Nanobody design against a Desulfovibrionaceae effector-binding protein

The surface this nanobody covers combines a helix, aromatic side chains from nearby strands, and loops rich in polar residues. It belongs to a transcription activator effector-binding protein from Desulfovibrionaceae. Nothing here has been measured: both the structures and the effects on binding are computed predictions.

Target sequence: MDVKIWTLDPAKLAYVEHVGPYSEVSKAWEKLCAWAGPNGLFNEKTKFYGVYYDDPGEVAPEALRSEACITIENEIAGTPEVKFKDFEGGKYAVATHLGPYEELVGSWTKFYGEWLPQSGMEHADSPCFEQYLNDPRSTKPEHLVTLLLMPVK

Starting nanobody: EVQLLESGGGEVQPGGSLRLSCAASGFTLAVYSMSWYRQAPGKQREWVSTIDMFFVKDYAESVKGRFTISRDNAKNTLYLQMSSLRAEDTAVYYCAKVEGTLFSPYDGDERKFYWGQGTLVTVKP

Computed backbone of the complex, before any changes:
Amino acid sequence: MDVKIWTLDPAKLAYVEHVGPYSEVSKAWEKLCAWAGPNGLFNEKTKFYGVYYDDPGEVAPEALRSEACITIENEIAGTPEVKFKDFEGGKYAVATHLGPYEELVGSWTKFYGEWLPQSGMEHADSPCFEQYLNDPRSTKPEHLVTLLLMPVK
Amino acid sequence: EVQLLESGGGEVQPGGSLRLSCAASGFTLAVYSMSWYRQAPGKQREWVSTIDMFFVKDYAESVKGRFTISRDNAKNTLYLQMSSLRAEDTAVYYCAKVEGTLFSPYDGDERKFYWGQGTLVTVKP
């Protein structure tokens, strides 16, 4: 597994919460995008993050917590579902996943179970997240590119 | 009502350039993948280029290095800049909206396109 250490800059985020099976997180993405698109928030600098808080092996599917997030330059009027927060940035281990989203759990397992113990680093007290680099609606599953971002110390 | 209106077609000499535009109305172009397709007389419609909402671009091998797809989300408009045109580029060019939900499998049988009316590009012999 090829892992790089990056220092991520702080950013403002707009996000929509999702409670339920992680396979249904697209519902949160549709709400976020339906708001963000007409408000002119998408440009070449916009980053797309998925944040996953719970272990599916330990939390019932209907109680799993996740967020669809985008970076924004300035806050604007939100909706009841679209919220805002600050991303503090910091030191992250970054692995690249090339392939279907169904295989992401395998890449995370290698990242946590194999790479991290051998790295000399420890997981920091912030959530891991994914960054999506291309659009599944126009990209074959084997060509999807996802960054796995683990805060480290 | 969703509409896609192509413009910018015409006649051009070999080696020339044209810029096609596709004005979208009835939806927010920014949240969709958008494509160009073309159809020469007597041939099947073929894919030319796609730009997704992440601004990732892809091209058919036959046009790589000669065509550039772009989007202007503020104007709700898709573009195709064509250069080094050849006789084989003669076709009706169509703008297409790629349907689907974000993070769904791309290659399902129910994948749909919404098509524009087309604009004719003729490259003289």
């Amino acid at each position: 597994m090829d892992v790089k250490i990056w220092t991520l800059d702080p950013a403002k985020l707009a996000y929509v919460e999702h409670v339920g099976p992680y396979s249904e997180v697209s519902k949160a993405w549709e709400k976020l995008c339906a708001w963000a698109g007409p408000n002119g928030l998408f440009n070449e600098k916009t980053k797309f993050y998925g944040v996953y808080y719970d272990d599916p092996g330990e939390v019932a599917p209907e109680a799993l917590r996740s967020e669809a997030c985008i970076t924004i330059e300035n806050e604007i009027a939100g909706t009841p579902e679209v919220k805002f927060k600050d991303f503090e940035g910091g030191k992250y281990a970054v692995a690249t996943h090339l392939g279907p989203y169904e295989e992401l759990v395998g890449s995370w397992t290698k990242f946590y179970g194999e790479w991290l113990p051998q790295s000399g680093m420890e997981h920091a007290d912030s959530p891991c997240f994914e960054q999506y680099l291309n659009d599944p609606r126009s990209t074959k599953p084997e060509h999807l590119v996802t960054l796995l971002l683990m805060p480290v110390k | 009502e969703v509409q896609l209106l192509e413009s910018g077609g015409g006649e051009v000499q070999p080696g020339g350039s044209l810029r096609l535009s596709c004005a979208a109305s009835g939806f927010t172009l920014a949240v969709y993948s958008m494509s160009w397709y073309r159809q020469a007389p007597g041939k099947q419609r073929e894919w030319v280029s796609t730009i997704d909402m992440f601004f990732v671009k892809d091209y058919a091998e036959s046009v790589k290095g000669r065509f550039t797809i772009s989007r202007d989300n503020a104007k709700n408009t898709l573009y195709l800049q064509m250069s080094s045109l050849r006789a084989e580029d003669t076709a009706v060019y169509y703008c297409a909206k790629v349907e689907g939900t974000l993070f769904s499998p791309y290659d399902g049988d129910e994948r749909k396109f919404y098509w524009g009316q087309g604009t004719l590009v003729t490259v003289k012999p």

Numbering is sequential along each chain and follows no antibody scheme. Every change is in the binder, whose binding loops are CDR1, CDR2 and CDR3. Each design is built from the best design so far and compared with it.

The first design combines V56N in CDR2 with G100S and T101S in CDR3. The original residues only graze the target: V56 at L133 and N134, G100 at R137, and T101 at E30 and R137. Predicted binding is weaker, and the starting design stays. The variant cannot be placed reliably on the target, so the cause is unclear.

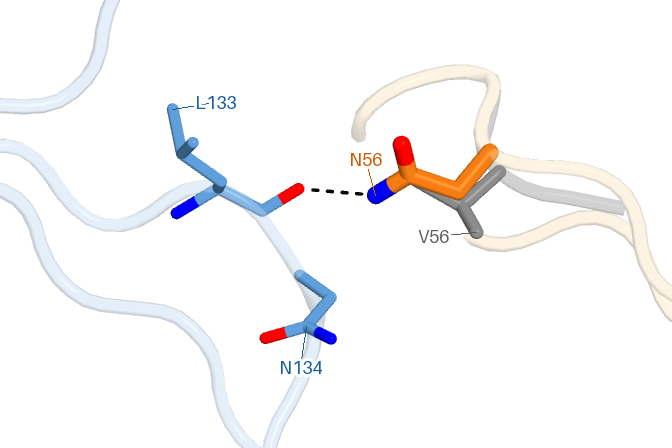
V56N beside target L133 and N134, with the old side chain gray, the new one orange and target residues blue. Each close-up shows one of several predicted models, with close polar atoms joined by dashes; some don't hold up in repeat predictions, and the text doesn't count them.

Next come G100Q, T101H and Y106S. G100 and T101 make the same light contacts, while Y106 in CDR3 rests against target S138, T139 and K140. The set is expected to reduce affinity greatly and is dropped. Again no dependable pose emerges, and no single change can be blamed.

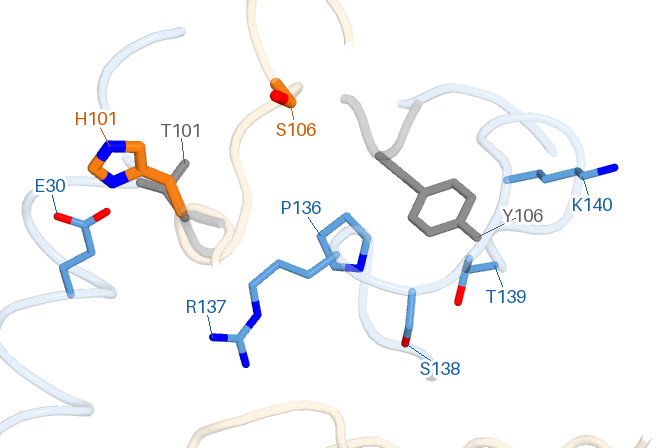
Y106S and T101H, overlaid on the earlier pose, with target E30 and P136 to K140.

Another design joins V31T, T101P and S104E. V31 in CDR1 lies against target C33 and F42, and its backbone hydrogen-bonds to R137; T101 brushes target E30 and R137, and S104 brushes P136. This is expected to be a stronger binder, and all three changes carry forward. T31 and P101 keep the old contacts, E104 hydrogen-bonds to target S26, and framework N73 gains a bond to the backbone of target F42. The added polar contacts may help, though the changes are not tested separately.

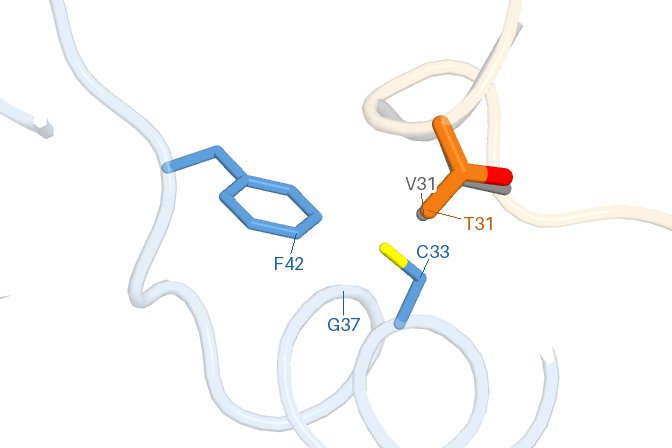
V31T with target C33, G37 and F42.

F54W enlarges a CDR2 ring that sits against target F48, L133, N134 and D135. The predicted effect is strongly negative, so F54 stays. Tryptophan hydrogen-bonds to the backbone of target Y132 but leaves N134, and binder T31 loses target F42. The larger ring probably shifts neighbouring packing at a cost the new bond cannot repay.

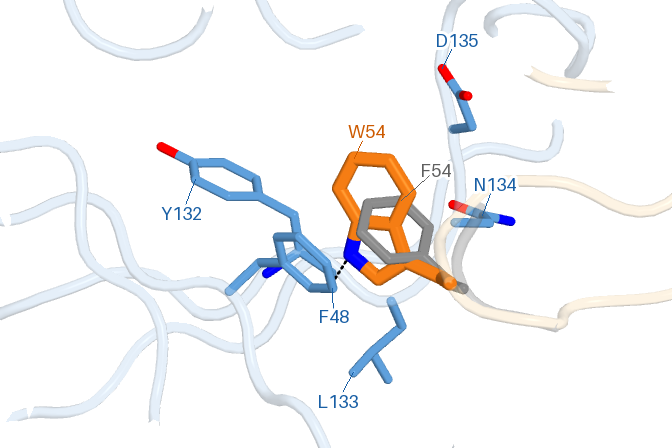
F54W with target F48 and Y132 to D135.

L102P replaces a CDR3 leucine that contacts target W29, E30, C33 and R137, with a backbone hydrogen bond to E30. It is expected to enhance affinity and is kept. Proline retains only the packing against E30 and C33, but binder M53 reaches target C33, F54 reaches Y132, and the G100 backbone bonds to R137. Proline restricts the backbone, which may settle the loop in a shape that suits its neighbours.

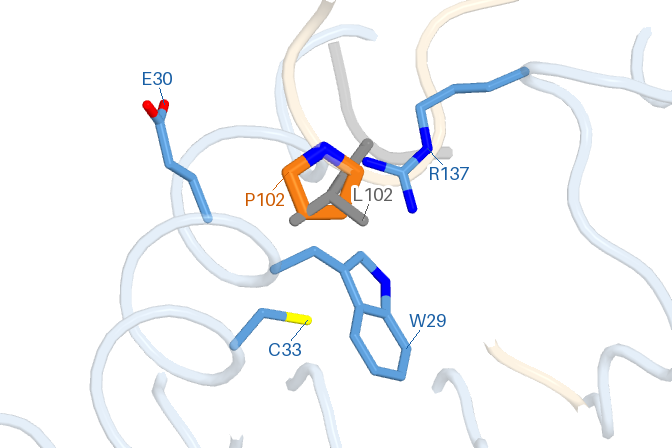
L102P with target W29, E30, C33 and R137.

F103G removes the CDR3 ring lodged among target W29, Y132 and P136. Predicted binding is much weaker, and F103 remains. Glycine only skims target S26, P136 and R137, presumably leaving a hydrophobic hollow unfilled.

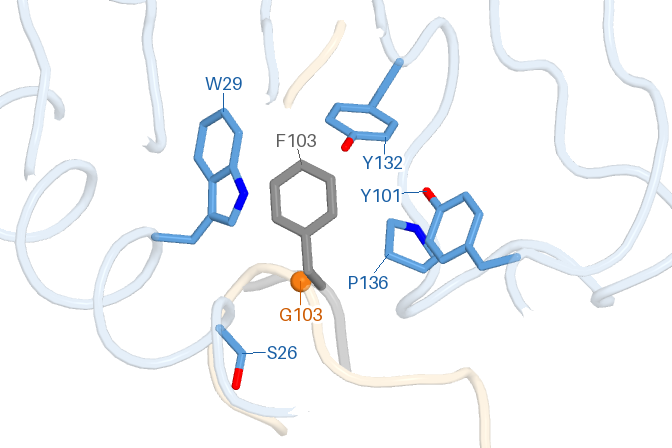
F103G with target S26, W29, Y101, Y132 and P136.

F113L alters a CDR3 residue with no lasting target contact. The change is predicted to be advantageous and joins the best design so far. Leucine makes no lasting contact either, so the contacts do not explain the gain; an effect on loop shape is one possibility.

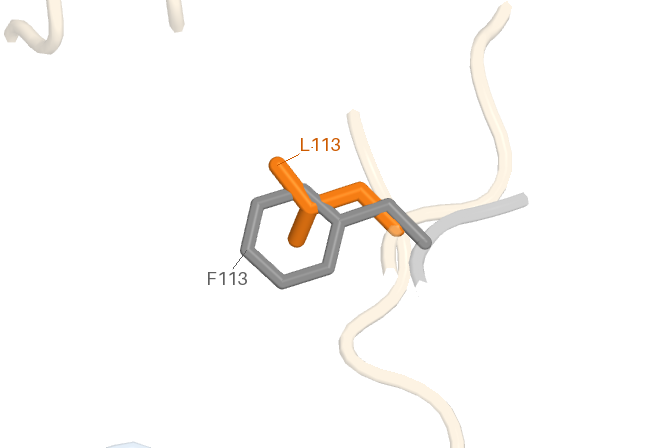
F113L, with no target residue near enough to draw.

P102F exchanges the proline, now against target W29, E30 and C33, for an aromatic ring. The result is expected to be a far weaker binder, so proline stays. Phenylalanine touches the same residues, but binder M53 loses target C33 and G100 loses its bond to R137. Both contacts arrived with proline, supporting the idea that shape matters more here than hydrophobic bulk.

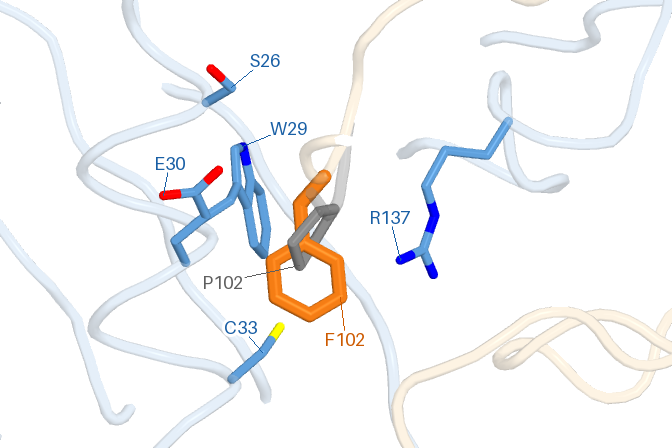
P102F with target S26, W29, E30, C33 and R137.

E99W replaces a CDR3 glutamate that has no consistent partner on the target. The predicted effect is negative, and E99 is retained. Tryptophan finds no partner either, and although binder E104 regains a hydrogen bond to target S26, the contacts leave the loss unexplained.

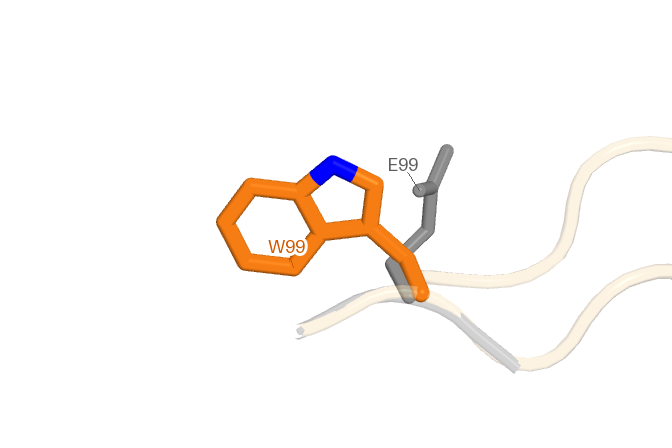
E99W, with no target residue close enough to show.

T31L lengthens the residue that meets target C33 and F42 and bonds through its backbone to R137. It is expected to reduce affinity and is not kept. Leucine preserves the bond and the C33 contact but loses F42. Valine and threonine can both reach F42, suggesting that a short, branched side chain fits better.

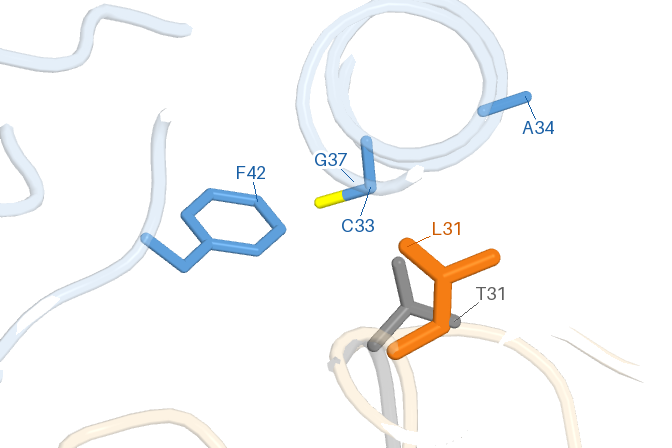
T31L with target C33, A34, G37 and F42.

M53Y, E99D and E104A come together. M53 in CDR2 nestles among target C33, F42 and F48, E99 has no regular contact, and E104 now only grazes target S26, P136 and R137. The combination is predicted to be very damaging and is discarded. No reliable pose is found. Tyrosine may crowd the space that flexible methionine fills, but the other changes could also contribute.

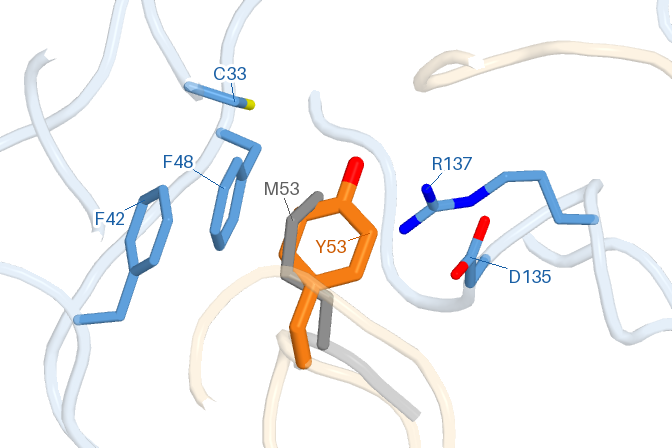
M53Y with target C33, F42, F48, D135 and R137.

V56L adds a carbon to a side chain that now leans on target N134. Predicted binding is weaker, so valine stays. Leucine touches the same residue, and the contacts offer no clear reason.

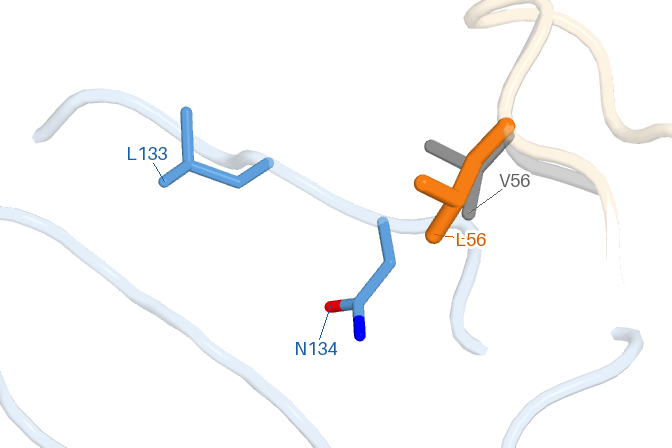
V56L with target L133 and N134.

Y106G strips away a ring that now rests on target P141. It is predicted to be tolerated, with binding about the same, and the best design so far keeps tyrosine. Glycine forms a backbone-to-backbone hydrogen bond with target P136, which binder P105 now also contacts. These gains may offset the missing ring.

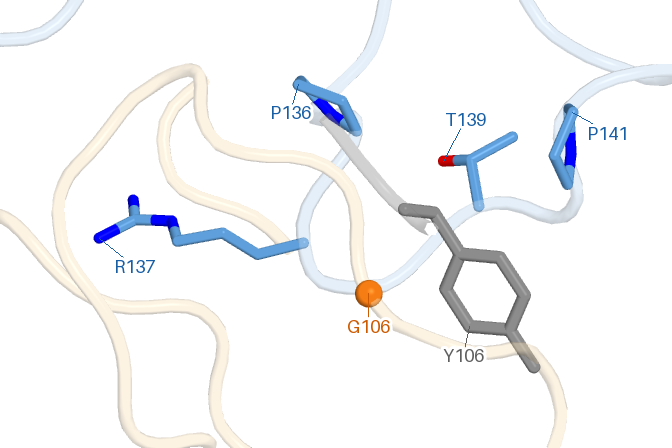
Y106G with target P136, R137, T139 and P141.

F103R puts a charged side chain where phenylalanine meets target W29, F48, Y132 and P136. This is expected to reduce affinity sharply, and F103 stays. Arginine hydrogen-bonds to target Y101 and keeps all those partners except F48. A largely aromatic site probably compensates poorly for taking a charge out of water.

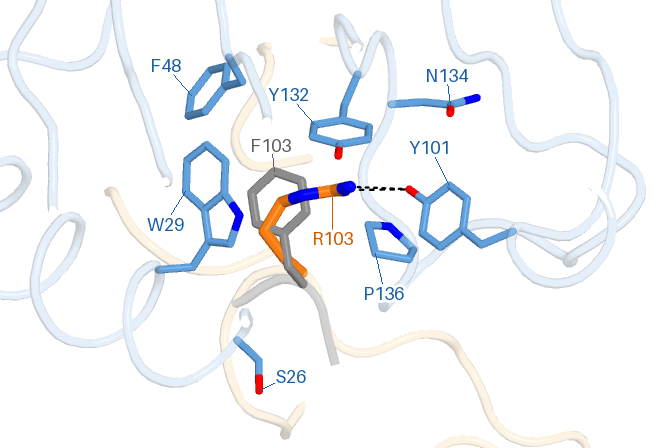
F103R with target W29, F48, Y101, Y132 and P136.

T31V, F103G and Y106L are combined next. On the target, T31 touches C33, F42 and R137, F103 occupies the aromatic site, and Y106 meets P141. Predicted binding is far weaker, and the set is dropped. V31 keeps threonine's contacts, G103 and L106 make only glancing ones, and binder V98 loses target R137. F103G is the likely main cause, since its predicted effect alone is also strongly negative.

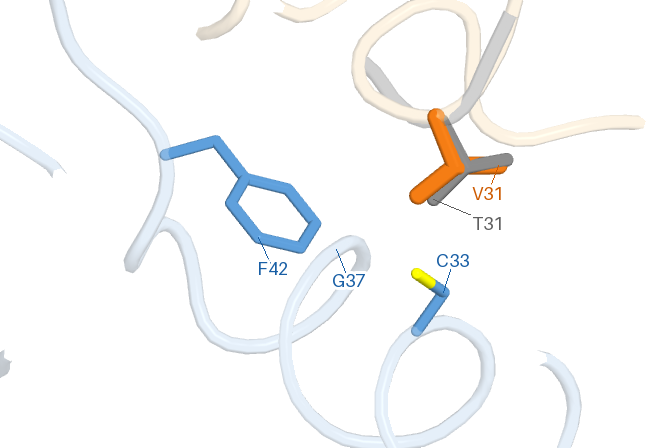
T31V with target C33, G37 and F42.

V98Y enlarges a CDR3 residue that lies against target R137. The change is predicted to be damaging and is left out. Tyrosine contacts target S138 instead, perhaps because it is too long for valine's place.

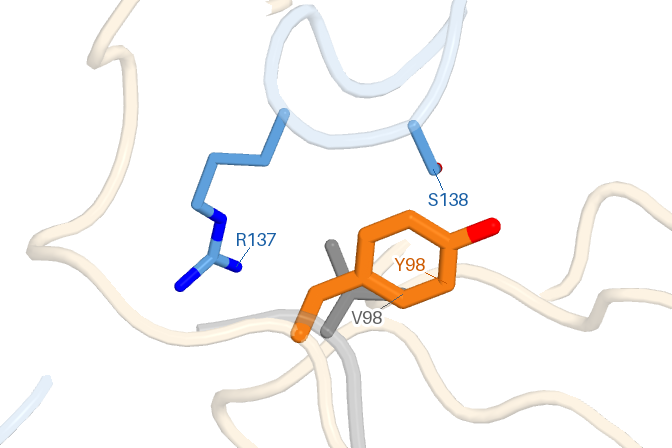
V98Y with target R137 and S138.

V98S swaps that same valine beside target R137 for a small polar residue. The predicted effect is negative, so V98 remains. Serine holds no lasting contact. Both replacements lose R137, suggesting that valine's compact hydrocarbon surface suits the arginine side chain.

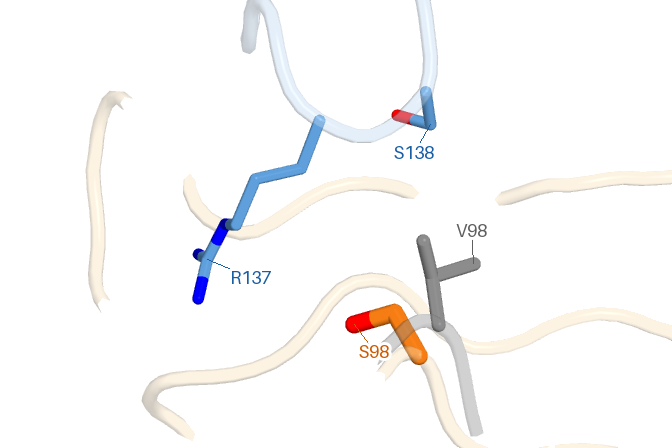
V98S with target R137 and S138.

S33R replaces a CDR1 serine that hydrogen-bonds to target D135 and S138. This design is expected to be a much weaker binder and is set aside. It has no trustworthy pose. Arginine can pair with aspartate, but probably cannot fit where a short hydroxyl already reaches both partners.

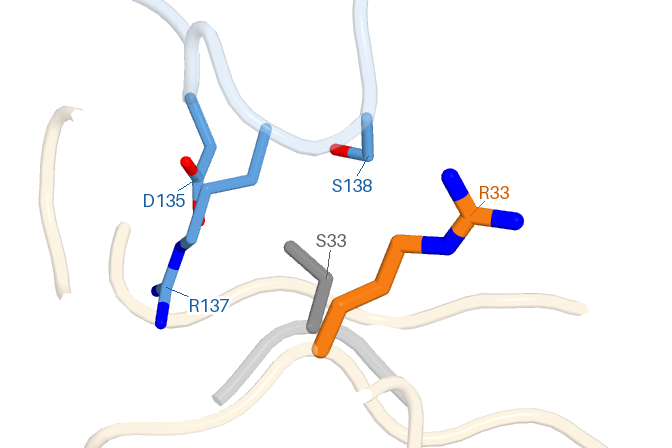
S33R with target D135, R137 and S138.

The best design overall carries V31T, T101P, L102P, S104E and F113L. Its predicted binding is far stronger than that of the starting nanobody, and its interface is modelled with confidence.

Final sequence: EVQLLESGGGEVQPGGSLRLSCAASGFTLATYSMSWYRQAPGKQREWVSTIDMFFVKDYAESVKGRFTISRDNAKNTLYLQMSSLRAEDTAVYYCAKVEGPPFEPYDGDERKLYWGQGTLVTVKP

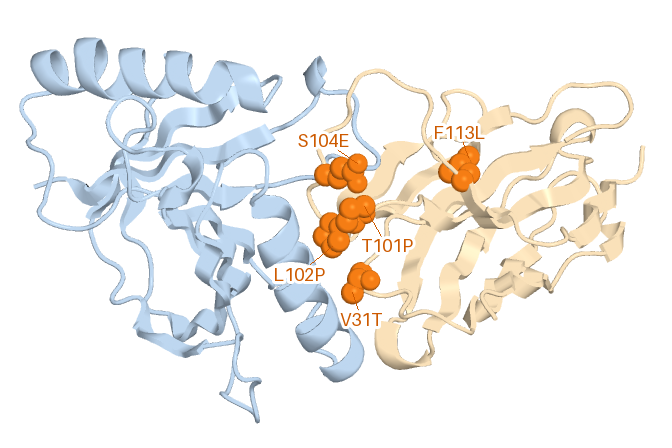
The final complex, with the target pale blue, the binder pale orange and side chains that differ from the start as orange spheres.

Against this target, the predictions favor a closely fitted hydrophobic centre. Binder M53, F54 and F103 together cover target W29, C33, F42, F48 and Y132. Phenylalanine is preferred over tryptophan at 54, and over glycine or arginine at 103; the case for methionine at 53 is less direct. Beside this centre, binder S33, D52 and the backbones of T31 and G100 hydrogen-bond to the target loop from D135 to S138.

The predictions also favor proline at binder position 102, short branched residues at 31, 56 and 98, and leucine over phenylalanine at 113, while the ring at 106 appears dispensable. They argue against adding bulk where a smaller residue already fits, especially at binder positions 33, 54 and 102, and against emptying or charging the aromatic site, even in exchange for a new hydrogen bond.